# Designing a minibinder for a Cytophagales VapC toxin

Target, a type II toxin-antitoxin system VapC family toxin from Cytophagales: MRVLDSNLIIYAASDMYAFLRPLLMHKDSYVSGITKLEVLGYRHLTADDKLYLEGVFATTSSIPVSDEVIDLAISLRQSRKMSLGDSIIAATALLNGCELYTNNTADFVHIPGLIVVNPLAS

Starting design, a 71-residue minibinder: MTVDEKVDELVAFFMRNPGAADAKVVEVFRRYGLSDRNARIYIAVIGDYNDLPPEEGRRAIRRFLTHVYNQ

In silico complex, binder last:
Amino acid sequence: MRVLDSNLIIYAASDMYAFLRPLLMHKDSYVSGITKLEVLGYRHLTADDKLYLEGVFATTSSIPVSDEVIDLAISLRQSRKMSLGDSIIAATALLNGCELYTNNTADFVHIPGLIVVNPLAS
Amino acid sequence: MTVDEKVDELVAFFMRNPGAADAKVVEVFRRYGLSDRNARIYIAVIGDYNDLPPEEGRRAIRRFLTHVYNQ
Repeated sequence: MRVLDSNLIIYAASDMYAFLRPLLMHKDSYVSGITKLEVLGYRHLTADDKLYLEGVFATTSSIPVSDEVIDLAISLRQSRKMSLGDSIIAATALLNGCELYTNNTADFVHIPGLIVVNPLAS
Repeated sequence: MTVDEKVDELVAFFMRNPGAADAKVVEVFRRYGLSDRNARIYIAVIGDYNDLPPEEGRRAIRRFLTHVYNQ
């Protein structure tokens, strides 16, 4: 099981990063409940990218932002500087025994017990 | 027809017709009471479903259709 960072999903809308699309469609790929907001709420999406990404979220499994996720995210933010979004997706991955897939591994590699994978790395 | 029956027929159609042209997708969506906008979303993403192994593709198409009927 894996949790996907918002940036990977945005990238997959472009032809350059279309190789990410099988990862997005995989049955073991999950997103946080906030990921749809981060992606579809991005005001610079083109109309075509928005149509595609709506299709992605129509089929991708979502993990809700539970009270347990928030409590762990609080602890993560207290131990190091982290954005709200990063703390929520890291806590989501940790609580659900998931690897975190992101192109910004430096933001996460120091979190104990979190396996971080960059699908853009060769 | 129930929503479940519509979804079953649509899944079967798209599994038999993975290369259906955009105009055919719109026509089929209209026949089953789905919006042109939902057809455009499907057109944007169907290539990804068709690149999956057949059982995974079928499940993805079903999830999409179930989602749009429940909006």

The site is mostly helical. Target residues Leu51 to Thr59 form its center, with Arg21 to Lys27 alongside. The binder covers it with helix 3, helix 4 and the loop between them. Every structure and outcome here reflects a computer model's prediction, not a laboratory measurement. Each step modifies the best design so far, the incumbent, and is judged against it.

## Step 1: Methionine in place of Ala44, glutamine in place of Phe64

In the binder, Ala44 (helix 3) touches target Leu51 and Tyr52, and Phe64 (helix 4) covers target Gly55 and Ala58. With methionine and glutamine there, predicted binding is far weaker. The binder cannot be placed reliably. Crowding at 44 or the missing ring at 64 could be responsible.

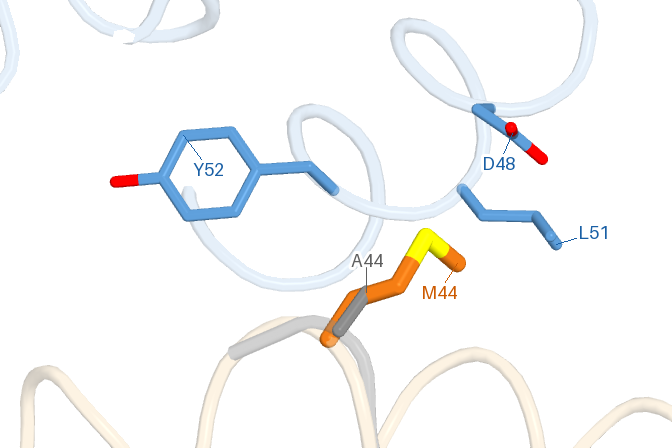
Methionine (orange) in place of Ala44 (gray), overlaid on the earlier pose, with target Asp48, Leu51 and Tyr52 (blue). Here and below, any dashes link polar atoms that lie close in one sampled model; the description keeps to bonds found in a majority of the models.

## Step 2: Serine in place of Asp48

Binder Asp48, on helix 3, lies against target Met25, forms a salt bridge with Arg21 and hydrogen-bonds to Tyr52. Serine is predicted to stabilize the complex and joins the incumbent. It gives up Arg21 but keeps the Met25 contact and the Tyr52 bond, while binder Tyr49 gains a hydrogen bond to the target's Gly55 backbone. Burying a small, neutral hydroxyl may cost less than burying a carboxylate.

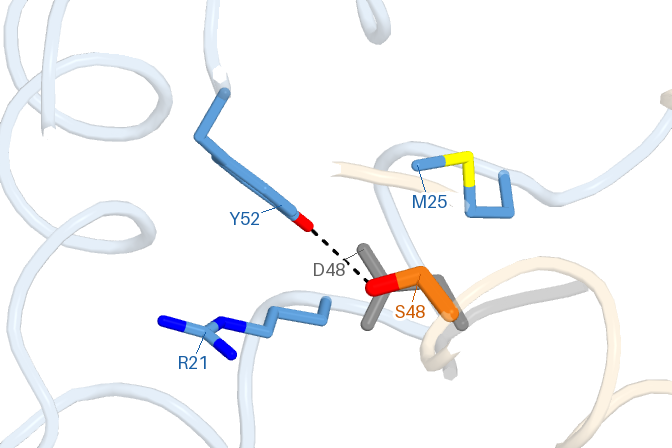
Serine in place of Asp48, with target Arg21, Met25 and Tyr52.

## Step 3: Lysine in place of Arg37, aspartate in place of Ser48

On binder helix 3, Arg37 pairs with target Glu54, and Ser48 meets target Met25 and Tyr52. Predicted affinity falls with these replacements. Lysine preserves the salt bridge, aspartate regains target Arg21, and binder Tyr49 loses its new bond. Given step 2, aspartate is the likelier cause.

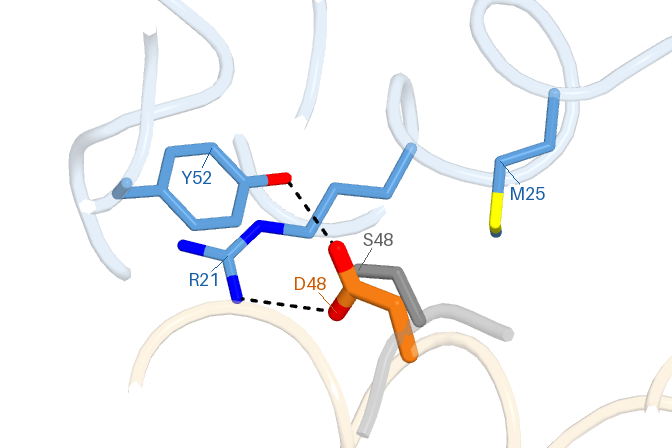
Aspartate in place of Ser48, with target Arg21, Met25 and Tyr52.

## Step 4: Tyrosine in place of Leu52

Leu52, in the binder's connecting loop, rests against target Met25. Tyrosine here is expected to hurt badly. No dependable arrangement of the complex emerges, so contacts cannot explain the loss, though the larger, rigid ring may not fit.

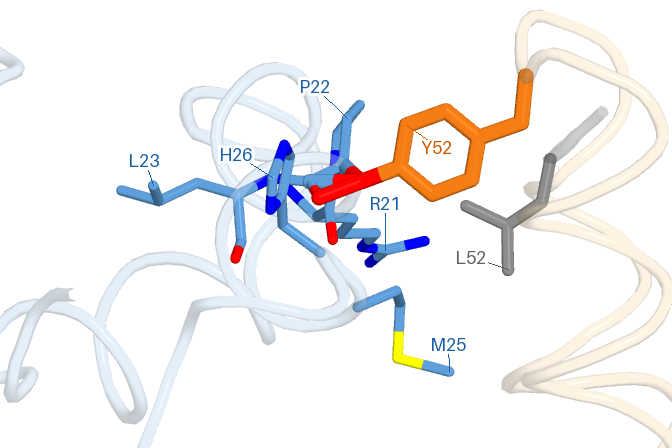
Tyrosine in place of Leu52, with target Arg21, Pro22, Leu23, Met25 and His26.

## Step 5: Tyrosine in place of Leu52, glutamate in place of Arg63

Binder Leu52 touches target Met25, while Arg63, on binder helix 4, leans on target Thr59 and hydrogen-bonds to its backbone. The pair of replacements is predicted to destabilize the complex severely. The binder's position becomes uncertain. Tyrosine did as much alone, so glutamate's effect is hidden.

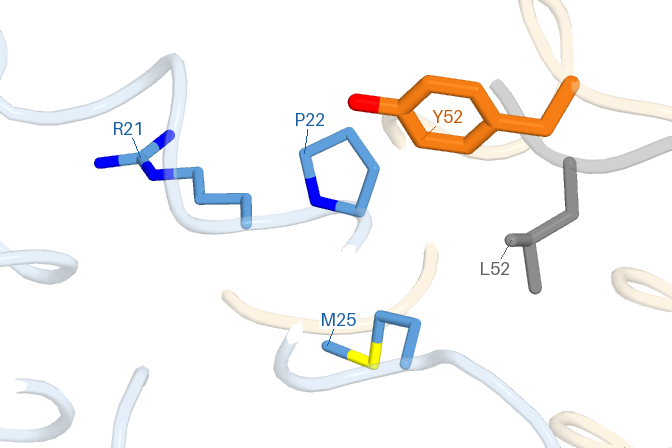
Tyrosine in place of Leu52, overlaid on the earlier pose, with target Arg21, Pro22 and Met25.

## Step 6: Lysine in place of Ala60, methionine in place of Phe64

On binder helix 4, Ala60 only grazes target Thr59, and Phe64 covers target Gly55 and Ala58. Predicted affinity falls sharply when both change. There is no trustworthy pose to inspect. Lysine may crowd the interface, or flexible methionine may substitute poorly for a flat ring.

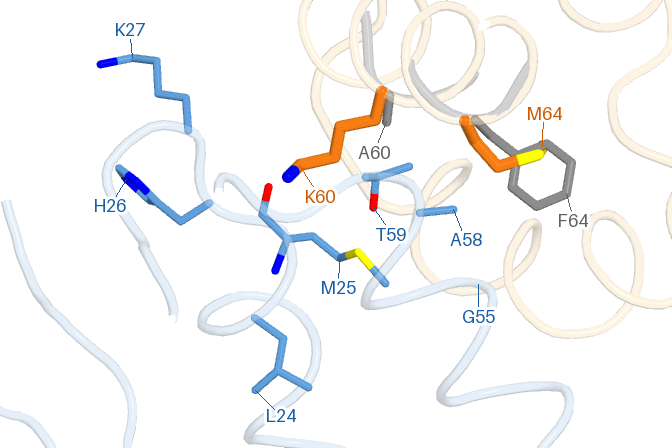
Lysine in place of Ala60 and methionine in place of Phe64, overlaid on the earlier pose, with target residues including Met25, Gly55, Ala58 and Thr59.

## Step 7: Arginine in place of Ser48, alanine in place of Leu52

Both binder residues touch target Met25, and Ser48 also bonds to target Tyr52. With arginine and alanine, predicted binding is much weaker. The modelled docking is unreliable. Arginine might repel target Arg21, and alanine might leave Met25 uncovered, but their effects cannot be separated.

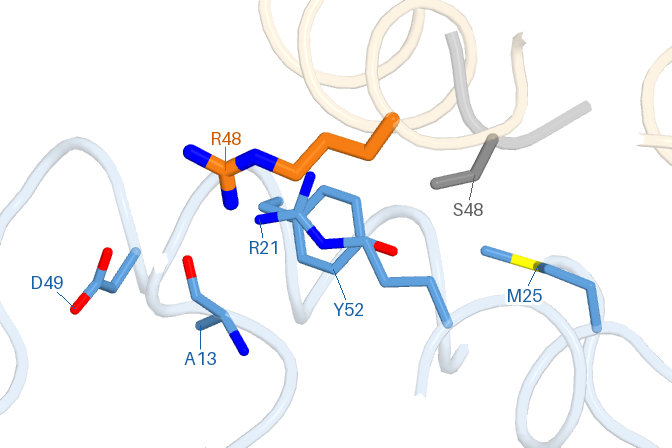
Arginine in place of Ser48, overlaid on the earlier pose, with target residues including Arg21, Met25 and Tyr52.

## Step 8: Phenylalanine in place of Ser48, glutamine in place of Arg63

Binder Ser48 hydrogen-bonds to target Tyr52, and binder Arg63 to the target's Thr59 backbone. Together the replacements are expected to hurt. Glutamine keeps arginine's contacts. Phenylalanine reaches target Arg21, Leu24, Met25, Tyr52 and Val56, but lacks serine's hydrogen bond, and binder Tyr49 leaves Met25. The ring may displace its neighbor, although neither replacement is tested alone.

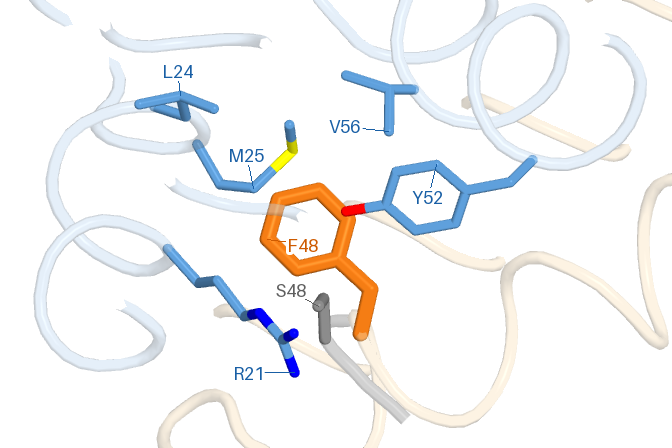
Phenylalanine in place of Ser48, with target Arg21, Leu24, Met25, Tyr52 and Val56.

## Step 9: Leucine in place of Phe64

The ring of binder Phe64 lies over target Gly55 and Ala58. Leucine makes predicted binding far weaker. It touches target Thr59 instead. Binder helix 3 gains contacts with target Leu51 and Val56, but the hydrogen bonds to target Tyr52 and Gly55 disappear. Glycine and alanine leave a shallow patch on a helix, which a broad ring probably fills best.

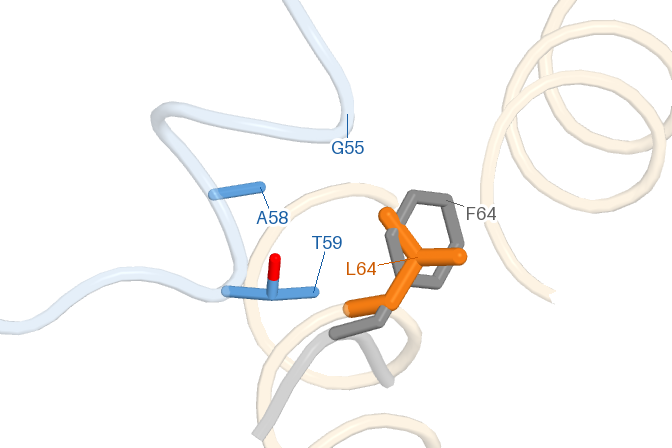
Leucine in place of Phe64, with target Gly55, Ala58 and Thr59.

## Step 10: Tyrosine in place of Arg63

Binder Arg63 contacts target Thr59 and bonds to its backbone. With tyrosine, predicted affinity falls steeply. The ring touches target Ala58 and Thr59 but makes no backbone bond, suggesting that this position needs a flexible hydrogen-bond donor.

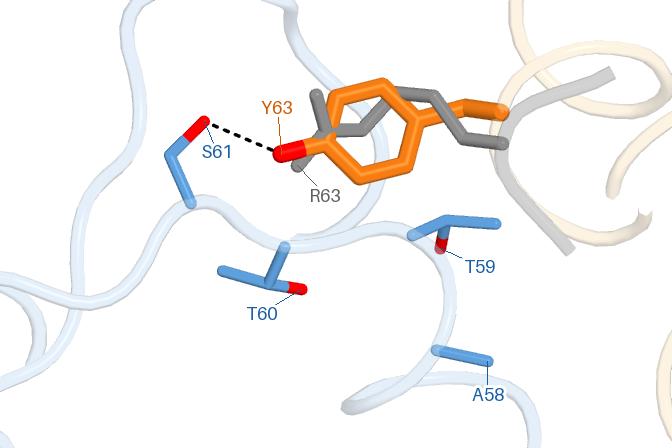
Tyrosine in place of Arg63, with target Ala58, Thr59, Thr60 and Ser61.

## Step 11: Phenylalanine in place of Arg59

Arg59, on binder helix 4, lies alongside target Lys27. Phenylalanine is predicted to destabilize the complex. It still touches Lys27, while binder Tyr49 loses its bond to target Gly55. These modest changes do not clearly explain the result.

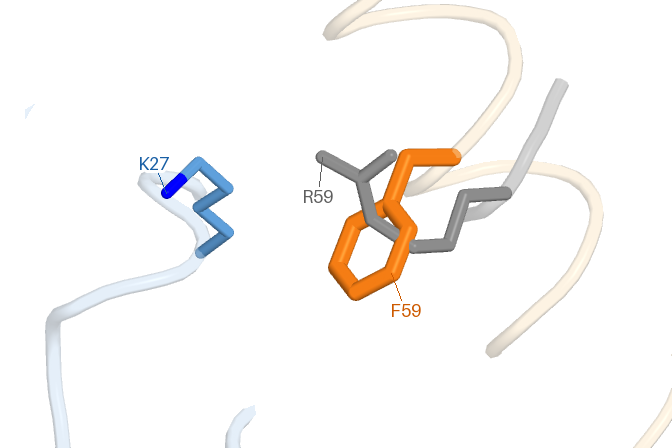
Phenylalanine in place of Arg59, with target Lys27.

## Step 12: Asparagine in place of both Ile41 and Ala60

Ile41, on binder helix 3, sits against target Glu54, and binder Ala60 brushes target Thr59. The asparagines are expected to hurt greatly. The model finds no convincing placement. Asparagine is polar and a poor helix former, which could matter at either position.

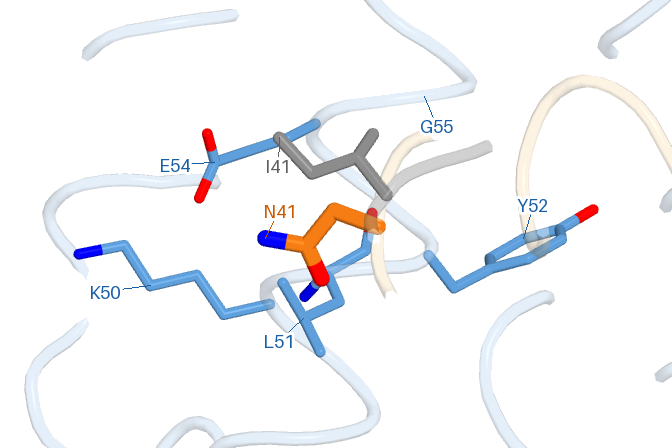
Asparagine in place of Ile41, overlaid on the earlier pose, with target residues including Leu51, Glu54 and Gly55.

## Step 13: Tryptophan in place of Arg59, glutamine in place of Arg63

These binder arginines touch target Lys27 and Thr59, respectively. Predicted affinity rises, and both replacements join Ser48 in the incumbent. Tryptophan spans target His26 and Lys27, glutamine retains the Thr59 backbone bond, and binder Leu52 reaches target Pro22. Binder Tyr49 loses its Gly55 bond, which therefore seems dispensable. Tryptophan's wider reach may offer what phenylalanine could not, but the credit belongs to the pair.

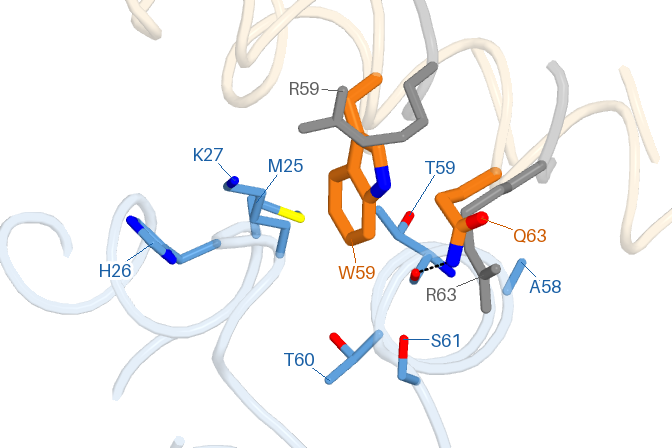
Tryptophan in place of Arg59 and glutamine in place of Arg63, with target residues including His26, Lys27 and Thr59.

## Step 14: Threonine in place of Val7, serine in place of Ala21

Binder Val7 (helix 1) and Ala21 (a loop) make no lasting contact with the target. Predicted binding is about the same after replacement, so the incumbent stays. Threonine and serine also remain off the interface, which probably explains the indifference.

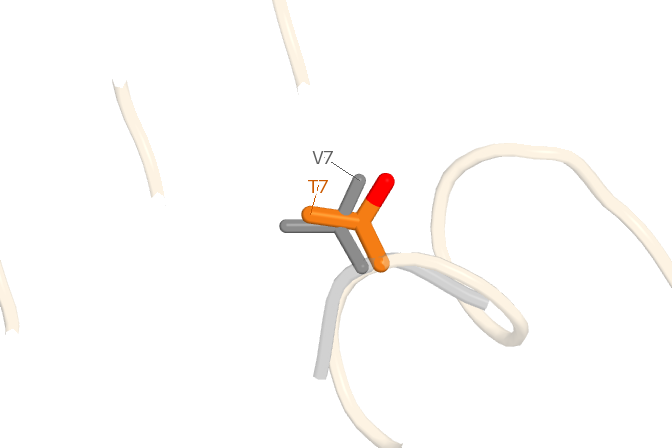
Threonine in place of Val7, with no target residue near enough to show.

## Step 15: Arginine in place of Ala44

Binder Ala44 nestles against target Leu51 and Tyr52. Arginine is predicted to destabilize the complex markedly. It still touches Tyr52 but brings positive charge near target Arg21. Binder Ile41 shifts from target Glu54 to Leu51, and binder Ser48 and Tyr49 lose their hydrogen bonds to target Tyr52 and Thr59. Bulk and repulsion probably both contribute.

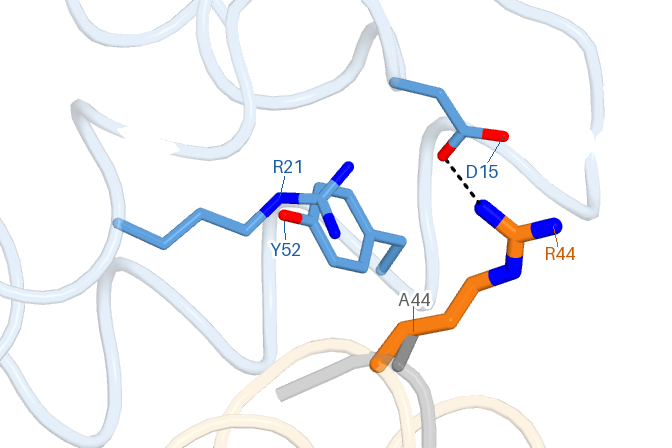
Arginine in place of Ala44, with the old binder overlaid on the new pose beside target Asp15, Arg21 and Tyr52.

## Step 16: Phenylalanine in place of Val26

Val26, on binder helix 2, has no consistent target partner. Phenylalanine leaves predicted affinity essentially unchanged and is not kept. The ring finds no partner either, so it likely adds nothing to the interface.

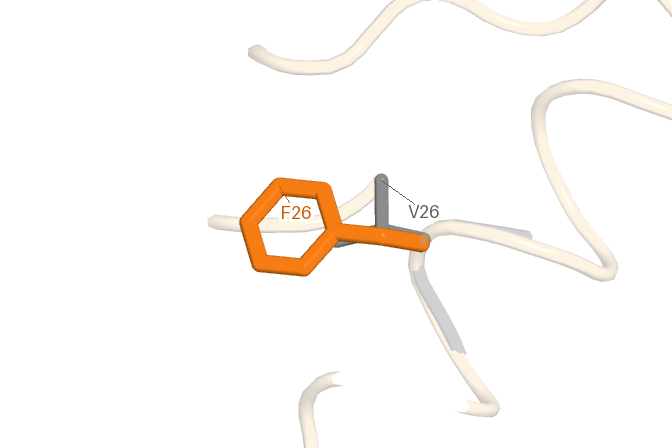
Phenylalanine in place of Val26, with no target residue near enough to show.

## Step 17: Aspartate in place of Gln63

Binder Gln63 touches target Thr59 and bonds to its backbone. With aspartate, predicted binding is far weaker. The complex has no well-defined geometry. Aspartate is shorter and, when charged, cannot donate a hydrogen bond, so it plausibly fails to hold that backbone.

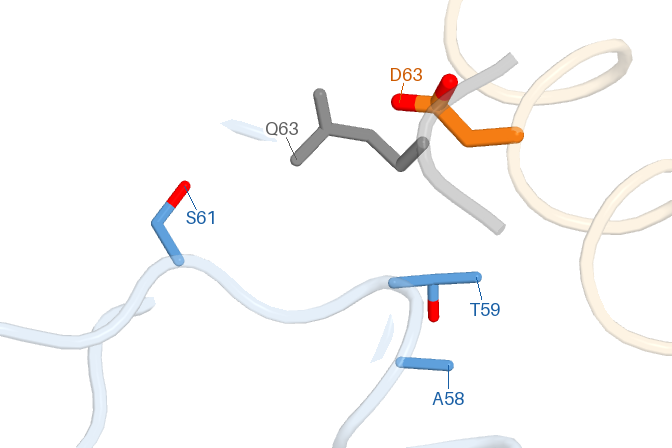
Aspartate in place of Gln63, with target Ala58, Thr59 and Ser61.

## The resulting design

The best design comes from step 13, with serine in place of Asp48, tryptophan in place of Arg59 and glutamine in place of Arg63. Its predicted binding is far stronger than the starting design's, and its interface is modelled with confidence.

Final sequence: MTVDEKVDELVAFFMRNPGAADAKVVEVFRRYGLSDRNARIYIAVIGSYNDLPPEEGRWAIRQFLTHVYNQ

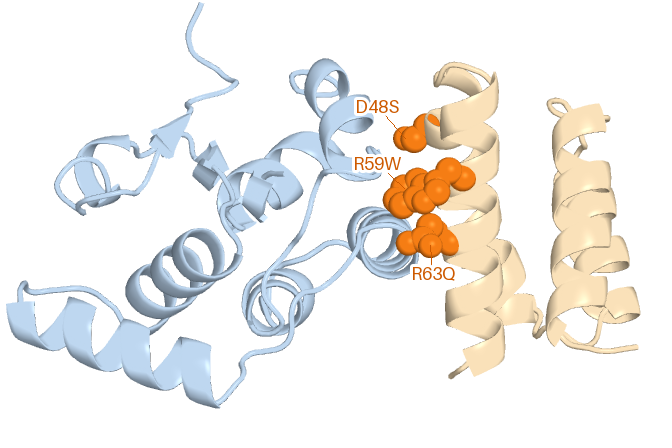
The final complex, with the target pale blue, the binder pale orange and the side chains changed from the start as orange spheres.

## What this target wants from a binder

On binder helix 3, the predictions favor small side chains facing target Tyr52: alanine at 44 and a neutral, hydrogen-bonding serine at 48. Around them, binder Arg37 and Ile41 meet target Glu54, Val45 covers target Tyr52 and Gly55, and Tyr49 spans target Met25 and Thr59, though none of these is tested alone.

Further along the binder, they favor leucine at 52 against target Pro22 and Met25, and phenylalanine at 64 over target Gly55 and Ala58, with His67 beside it. Position 63 appears to need a flexible donor for the target's Thr59 backbone. Glutamine serves well there when paired with tryptophan at 59, which covers target His26 and Lys27.

The predictions argue against bulk or positive charge at binder position 44, aspartate at 48, tyrosine at 52, phenylalanine at 59, tyrosine or aspartate at 63, and giving up the ring at 64. An extra salt bridge or wider contact does not by itself mean stronger predicted binding, and the replacements tried away from the interface make little difference.